# Fitting a helical minibinder to a Spo0A homolog

A surface that mixes nonpolar, polar and charged groups poses a chemical problem: a binder must cover the oily parts without stranding the polar groups that it shields from water. The site considered here, on the stage 0 sporulation protein A (Spo0A) homolog from Eubacteriales, combined a hydrophobic patch with threonines, an arginine and two acidic regions.

Target sequence: MKRIFLVEDDKAIAKNLILLLRSEGFTVTQAPTRGDALAALTGNKFDLALIDISLPDGNGFTVCTEIKETQDVPVIFLTASGDEASVVTGLNMGADDYITKPFRPRELIARIGTALRKSGRSGSDFEIRGLHVDTASGVVKKTATRFFFQH

Starting 66-residue binder: MSESERERRERRKRELMEQFYAAYEIFKSLRKLLRSGKLPEEIYRVADAVVNDRMTYLMEEIKKLN

Structure prediction before any mutation:
Amino acid sequence: MKRIFLVEDDKAIAKNLILLLRSEGFTVTQAPTRGDALAALTGNKFDLALIDISLPDGNGFTVCTEIKETQDVPVIFLTASGDEASVVTGLNMGADDYITKPFRPRELIARIGTALRKSGRSGSDFEIRGLHVDTASGVVKKTATRFFFQH
Amino acid sequence: MSESERERRERRKRELMEQFYAAYEIFKSLRKLLRSGKLPEEIYRVADAVVNDRMTYLMEEIKKLN
């Protein structure tokens, strides 16, 4: 059974996501703040994280950084708008995917499944949007450099 | 003179992104010091709040230039 880490401060959104994810066979750990999320990473292992960029006590990038450094699991950012998604993409902070709210349940589940398959959650490897982090870690550096430059 | 305006916008965006990455490096250093036990938690909390506020502010400014 795969464990999803959900970092989301909106109680209604979190409740709906937890119900959906559990109905799909996942277990879910939820943290409503950046601080709670960082604390939860110390004692818990996860298979994928859903992280809201905008949190009441900070930003989701810092949570993404910590989970990538400590657990190396796929991260999908939840963004409030296309403008926010563009900033997240432009900063290239290590996310595997992003989904702008409001999202469709089937789309969210499909993206989670894709990220888990590419990460090799039955094994070890994962791959995101032209980035491969297990056996080809050098790819990450090339992609980040070119993405920033291109205007 | 939209090209000149576009050049100023892109230069400003790059400046903001550089500042964001600098704040991000400070965040990573604070986390490393905390995890190693070299930084008192109370001092960490104050420094972390400042860095987080800076990163959030910079992200919003970058968003305005899209």

The binder initially met this site with two helices. On helix 1, Met17, Phe20, Tyr21 and Tyr24 together covered target Phe61, Leu91 and Met93, Phe27 lay against target Thr62 and Thr65, and two arginines faced target Glu66 and Glu69. Helix 2 stretched from target Arg34 to the region around target Asp83 and Val87.

All structures and changes in binding described here were computed, and none was checked by experiment. Each variant was made by mutating the baseline, meaning the best binder design up to that point.

## 1. Lys63Arg

Lys63Arg was introduced into helix 2, and the predicted outcome was essentially no change in binding. The lysine had rested against target Asp83, Glu84 and Val87. Arginine formed a salt bridge with target Asp83 but left target Glu84, suggesting that either cation suited this acidic region. Lys63 was retained.

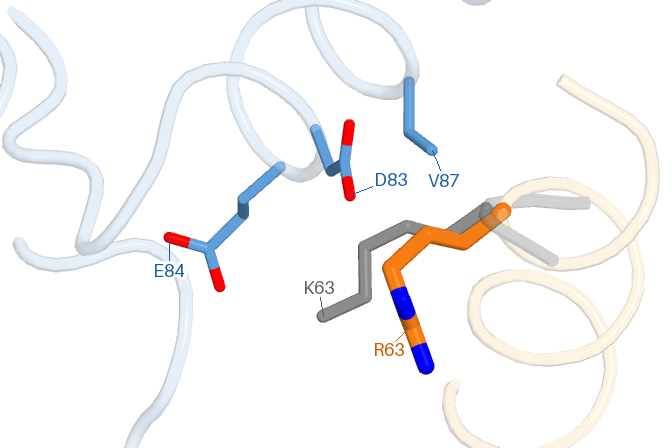
Lys63Arg near target Asp83, Glu84 and Val87, with the old side chain in gray, the new one in orange and target residues in blue. In every panel, a dashed line is a polar contact in that particular model; the discussion ignores those that don't recur across predictions.

## 2. Arg31Asn

According to the model, Arg31Asn probably left recognition of the target intact. A salt bridge to target Glu66 became a hydrogen bond, and binder Asn52 gained a hydrogen bond to target Thr62. A neutral polar contact apparently sufficed here. The baseline was unchanged.

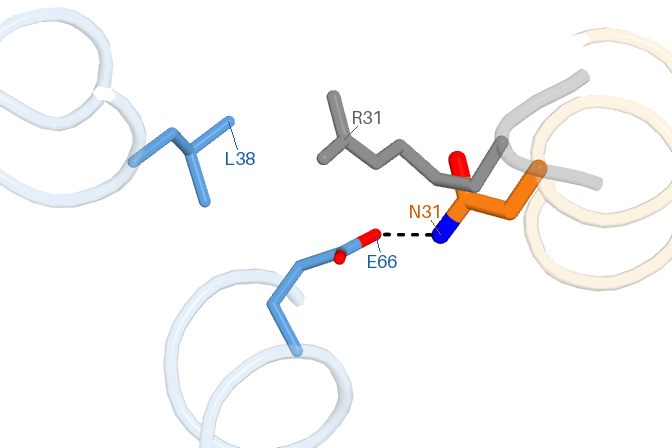
Arg31Asn with target Leu38 and Glu66.

## 3. Glu10Tyr, Phe20Ala and Lys28Glu

Glu10Tyr, Phe20Ala and Lys28Glu were modeled together and appeared to impair binding severely. No reliable bound arrangement emerged. In the baseline, Glu10 had made no lasting target contact, Phe20 had covered target Phe61, Leu91 and Met93, and Lys28 had touched target Thr65. Removing the ring from the hydrophobic patch was a plausible cause, although the charge reversal at position 28 could also have contributed. All three mutations were discarded.

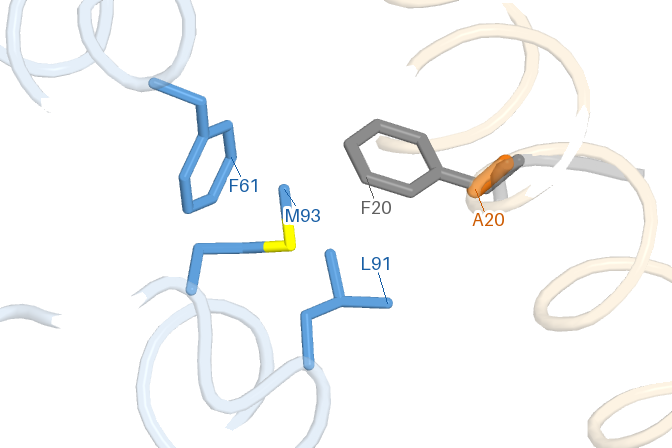
Phe20Ala, overlaid on the baseline pose, with target Phe61, Leu91 and Met93.

## 4. Arg14Lys and Phe27Arg

The computed expectation was that Arg14Lys with Phe27Arg greatly weakened binding. The variant could not be placed on the target with confidence. The first mutation was conservative and affected a residue with no stable target contact. Suspicion therefore fell on the second, which put a flexible cation where a ring had lain over target Thr62 and Thr65. Neither was kept.

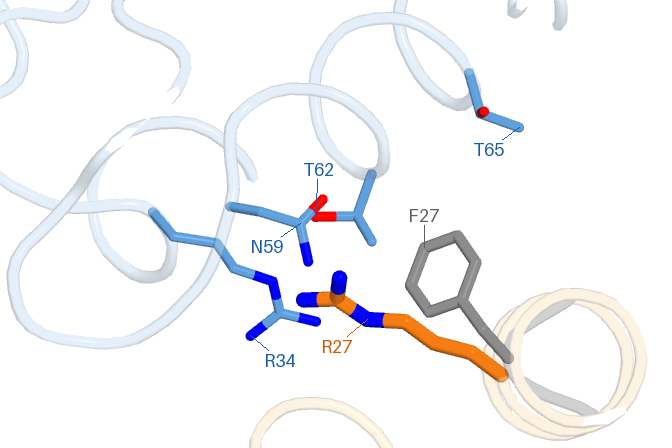
Phe27Arg, overlaid on the baseline pose, with target Arg34, Asn59, Thr62 and Thr65.

## 5. Tyr44Phe, Asp48Val and Lys63Glu

Given Tyr44Phe, Asp48Val and Lys63Glu, predicted binding dropped. Binder position 44 stayed out of regular contact, while Val48 forfeited the salt bridge to target Arg34. Binder Glu63 found hydrogen bonds to target Ala85 and Ser86 but brought a negative charge close to target Asp83. The binder also shifted, losing several contacts with target Leu91. Poorer charge matching at both ends of the interface may have been responsible, and the variant was set aside.

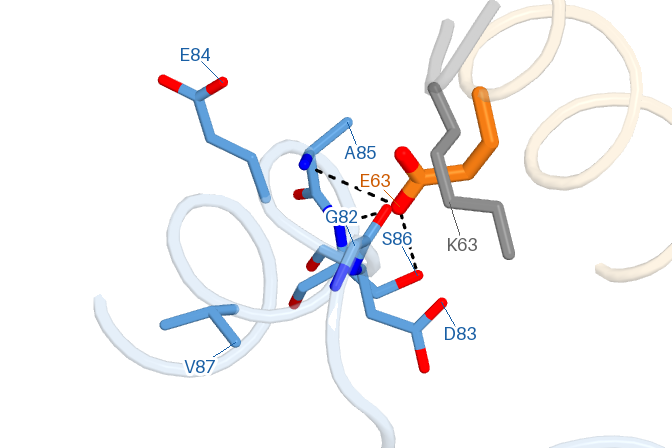
Lys63Glu with the target segment from Gly82 to Val87.

## 6. Thr56Asn

Variant Thr56Asn behaved in the calculation as an improved binder. Threonine had only grazed target Gly58 and Asn59. Asparagine hydrogen-bonded to the backbone of the former and to the latter, so its longer polar reach seemed to suit this loop. Binder Arg31 also gained a salt bridge to target Glu69, and binder Asn52 a hydrogen bond to target Thr62. This variant became the baseline.

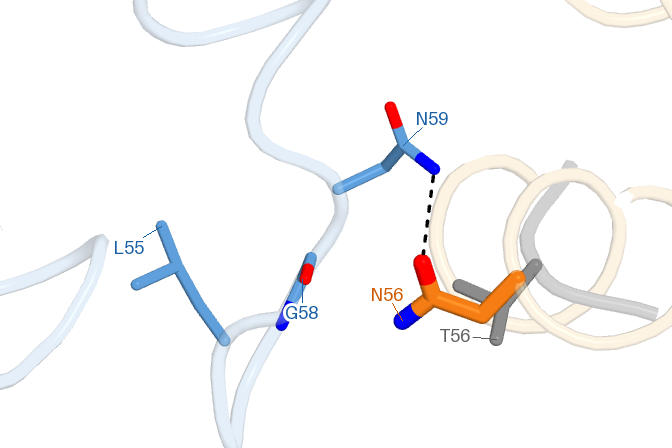
Thr56Asn with target Leu55, Gly58 and Asn59.

## 7. Tyr21Phe and Asn52His

Tyr21Phe and Asn52His were introduced together, and the predicted outcome was an improvement. Without its hydroxyl, binder residue 21 lost hydrogen bonds to the backbone of target Gly90 and Leu91 and simply lay against them. Binder His52 kept the packing against target Arg34, Gly58 and Thr62, but of the earlier hydrogen bonds only that to target Thr62 survived.

Elsewhere, binder Lys13 paired with target Asp83, and binder Met17 moved from target Leu91 to target Ser86 and Val87. The gain thus came despite lost hydrogen bonds and could not be assigned to either mutation alone. Both entered the baseline.

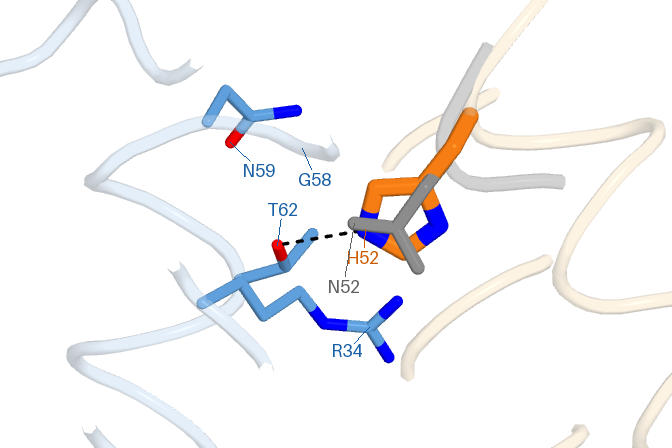
Asn52His with target Arg34, Gly58, Asn59 and Thr62.

## 8. Phe27Trp

By the model's account, Phe27Trp probably left recognition about the same. The larger ring touched the same target residues, Thr62, Thr65 and Glu66, so there appeared to be room for it. Binder Met17 and Phe20 returned to target Leu91, while the salt bridge from binder Lys13 disappeared. The baseline kept Phe27.

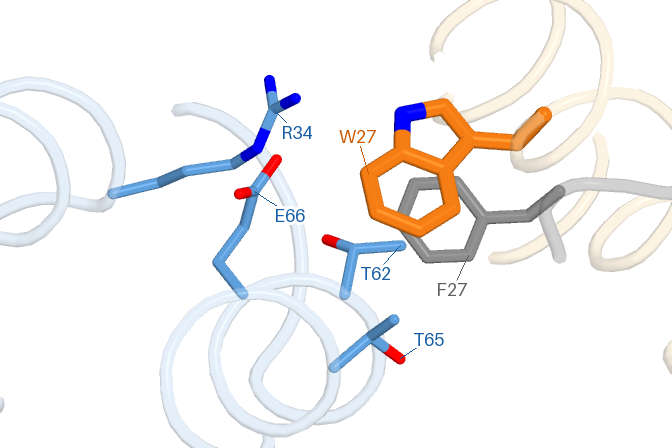
Phe27Trp with target Arg34, Thr62, Thr65 and Glu66.

## 9. Met17Ser, Phe27Lys and Asn66Arg

When Met17Ser, Phe27Lys and Asn66Arg were modeled, binding appeared greatly impaired, and no dependable complex was obtained. Binder Met17 had touched target Ser86 and Val87, and binder Asn66 had hydrogen-bonded to target Asp83. As in variant 4, a cation replaced the ring over the target threonines. That recurrence suggested a poor fit, although neither variant isolated it. The mutations were dropped.

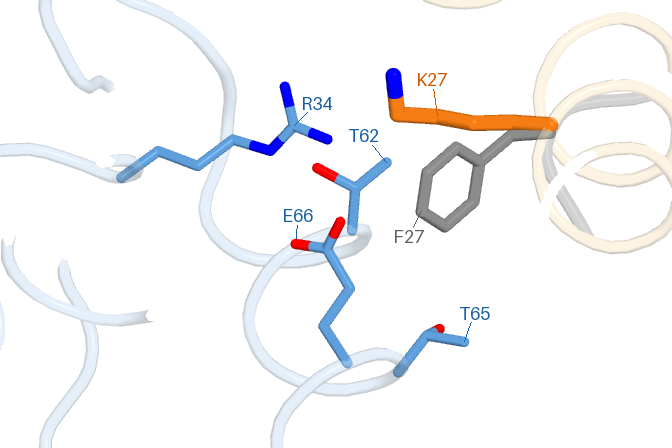
Phe27Lys, overlaid on the baseline pose, with target Arg34, Thr62, Thr65 and Glu66.

## 10. Lys13Tyr

The prediction for Lys13Tyr was weaker binding. Tyrosine found no lasting partner to replace the salt bridge with target Asp83, and the binder shifted, drawing its Met17 and Phe20 away from target Val87. Variant 8 had lost the same bridge without penalty, so that loss alone did not explain the decline. Lys13 stayed.

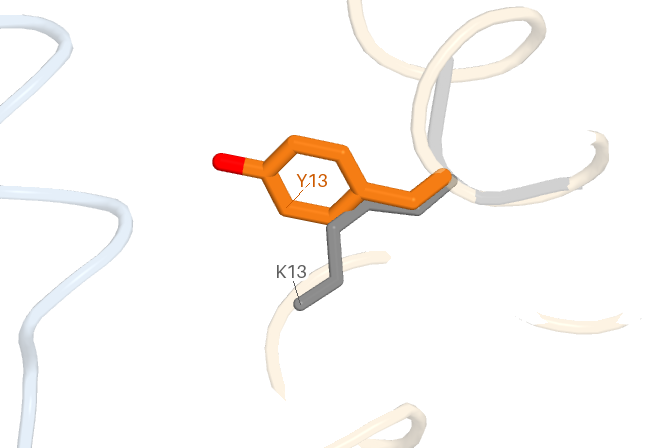
Lys13Tyr, with the old binder overlaid on the new pose and no target residue near enough to be drawn.

## 11. Met59Glu

With Met59Glu, computed binding fell sharply, and the binder's placement became uncertain. Methionine had lain against target Glu84 and Val87. A carboxylate there would probably have paid twice, by shedding water beside the valine and by approaching another acid. The baseline retained methionine.

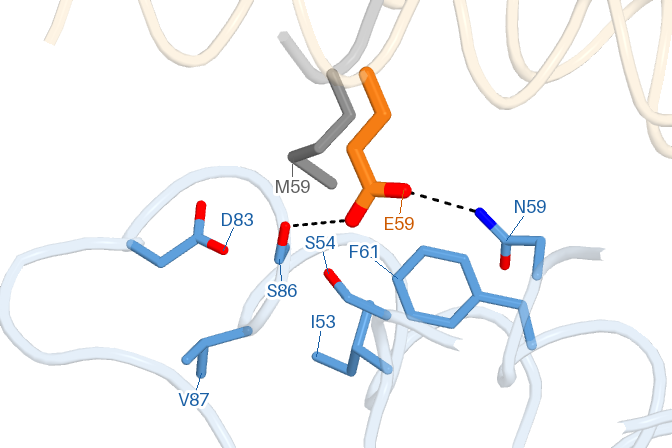
Met59Glu with target Ile53, Ser54, Asn59, Phe61, Asp83, Ser86 and Val87.

## 12. Phe21Arg, Tyr24Phe and Phe27Trp

The variant carrying Phe21Arg, Tyr24Phe and Phe27Trp behaved as a better binder in the model. Binder Arg21 exchanged ring packing for a hydrogen bond to the backbone of target Gly90. Binder Phe24 lost the hydrogen bond to target Thr65 and contact with target Leu91, but stayed against target Phe61, Thr62 and Met93. Binder Trp27 kept its predecessor's partners.

Binder Met17 and Phe20 regained target Leu91, and the bridge from binder Lys13 was lost. Because Phe27Trp alone had been neutral, the gain probably required at least one of the other mutations. All three were carried forward.

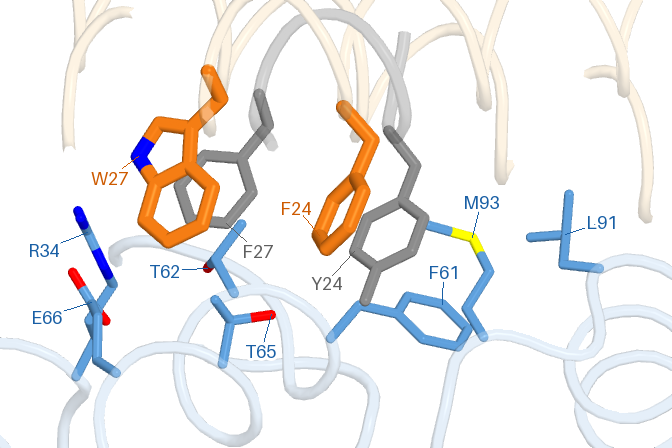
Tyr24Phe and Phe27Trp with target Arg34, Phe61, Thr62, Thr65, Glu66, Leu91 and Met93.

## 13. Arg31Lys and Asp48Glu

The binder received Arg31Lys and Asp48Glu, and the predicted outcome was a decline. Binder Lys31 still formed salt bridges with target Glu66 and Glu69, as binder Glu48 did with target Arg34. The contacts offered no clear explanation, but conserving charge had not been enough to conserve modeled binding. Neither mutation was adopted.

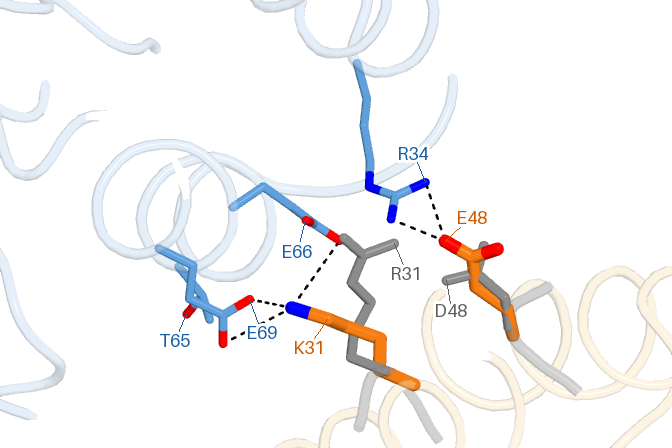
Arg31Lys and Asp48Glu with target Arg34, Thr65, Glu66 and Glu69.

## 14. Phe20Arg

According to the model, Phe20Arg probably impaired recognition severely, leaving no well-defined complex. The phenyl ring had nestled among target Phe61, Leu91 and Met93, whose side chains offered no countercharge for arginine. This single mutation supported the inference from variant 3 that the patch needed a large nonpolar partner. Phe20 remained.

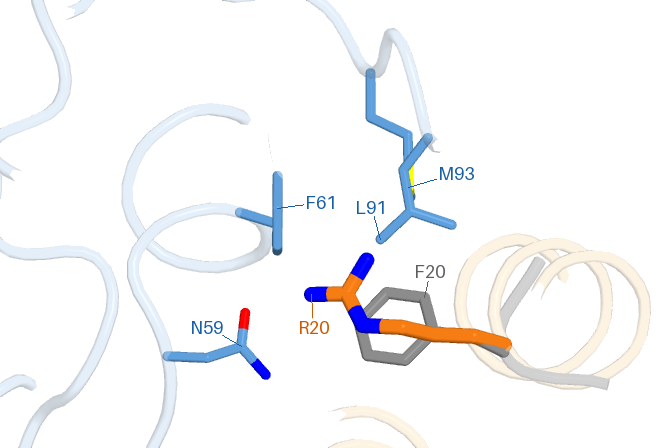
Phe20Arg, overlaid on the baseline pose, with target Asn59, Phe61, Leu91 and Met93.

## 15. Phe24Leu, Arg31Gln and Ile62His

Modeled together, Phe24Leu, Arg31Gln and Ile62His appeared to weaken binding greatly, and no trustworthy pose was found. They removed a ring from target Phe61 and Met93, a charge from target Glu66 and Glu69, and an aliphatic partner from target Val87. Since an amide had earlier been tolerated at binder position 31, the packing changes seemed the likelier causes. The baseline stood.

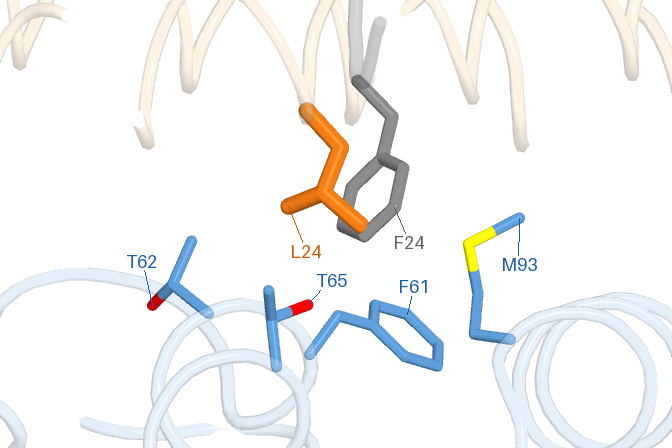
Phe24Leu with target Phe61, Thr62, Thr65 and Met93.

## 16. Asn56His

Asn56His was predicted to leave binding about unchanged. In this baseline the asparagine only brushed target Gly58 and Asn59, without the hydrogen bonds seen in variant 6. Histidine made no persistent contact, but apparently there was little left to lose. Asn56 was kept.

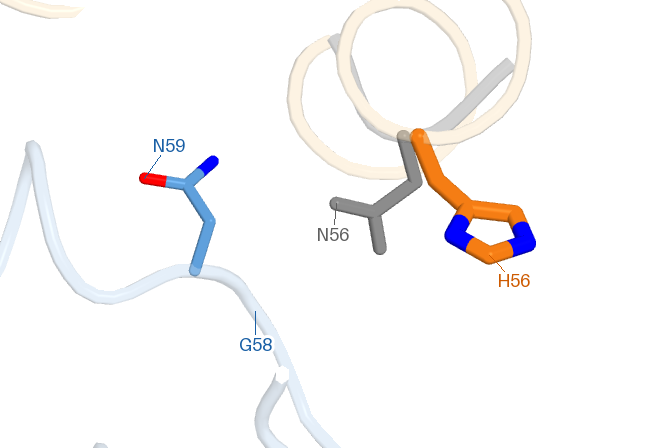
Asn56His with target Gly58 and Asn59.

## 17. Trp27His, Asp48Glu and Asn56Leu

Given Trp27His, Asp48Glu and Asn56Leu, modeled binding dropped steeply, and the complex could not be predicted reliably. Histidine offered target Thr62, Thr65 and Glu66 a smaller, more polar ring, which may have weakened packing. The longer acid facing target Arg34 and the leucine near target Gly58 and Asn59 could also have contributed. None was retained.

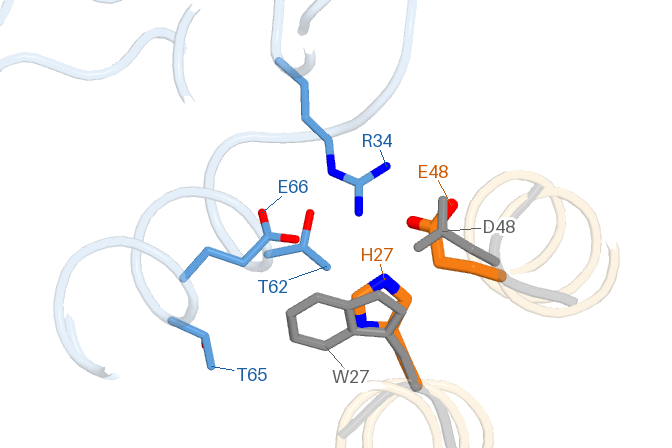
Trp27His and Asp48Glu, overlaid on the baseline pose, with target Arg34, Thr62, Thr65 and Glu66.

## The resulting design and the target's preferences

Variant 12 was the best design overall and was predicted to bind far better than the start. It carried Tyr21Arg, Tyr24Phe, Phe27Trp, Asn52His and Thr56Asn.

Final binder sequence: MSESERERRERRKRELMEQFRAAFEIWKSLRKLLRSGKLPEEIYRVADAVVHDRMNYLMEEIKKLN

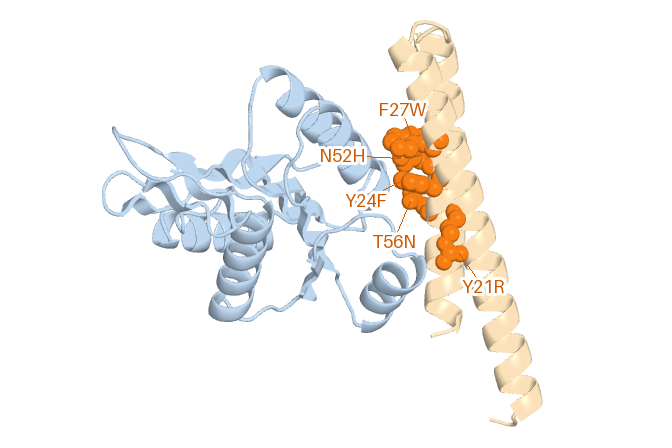
The final complex, with the target in pale blue, the binder in pale orange and side chains that differ from the start as orange spheres.

The predictions favored an aromatic face on binder helix 1: phenylalanines at 20 and 24 over the patch formed by target Phe61, Leu91 and Met93, and phenylalanine or tryptophan at 27 over target Thr62 and Thr65. On helix 2, Met59 and Ile62 extended this nonpolar surface to target Ile53 and Val87.

Around that core, the favored designs matched charges, with binder Arg31 and Arg35 facing target Glu66 and Glu69, binder Asp48 facing target Arg34, and a cation at binder position 63 near target Asp83 and Glu84. Binder position 31 also tolerated asparagine, and position 21 accepted either a ring or arginine. Near target Gly58, histidine at binder position 52 was part of a favorable pair, while the benefit of asparagine at 56 seemed to depend on context.

The clearest thing to avoid was charge in the nonpolar core, shown directly by Phe20Arg and Met59Glu and suggested by cations at 27. The predictions also disfavored combinations that shrank the side chains at binder positions 20, 24 or 27, replaced binder Asp48, or set an acid beside target Asp83.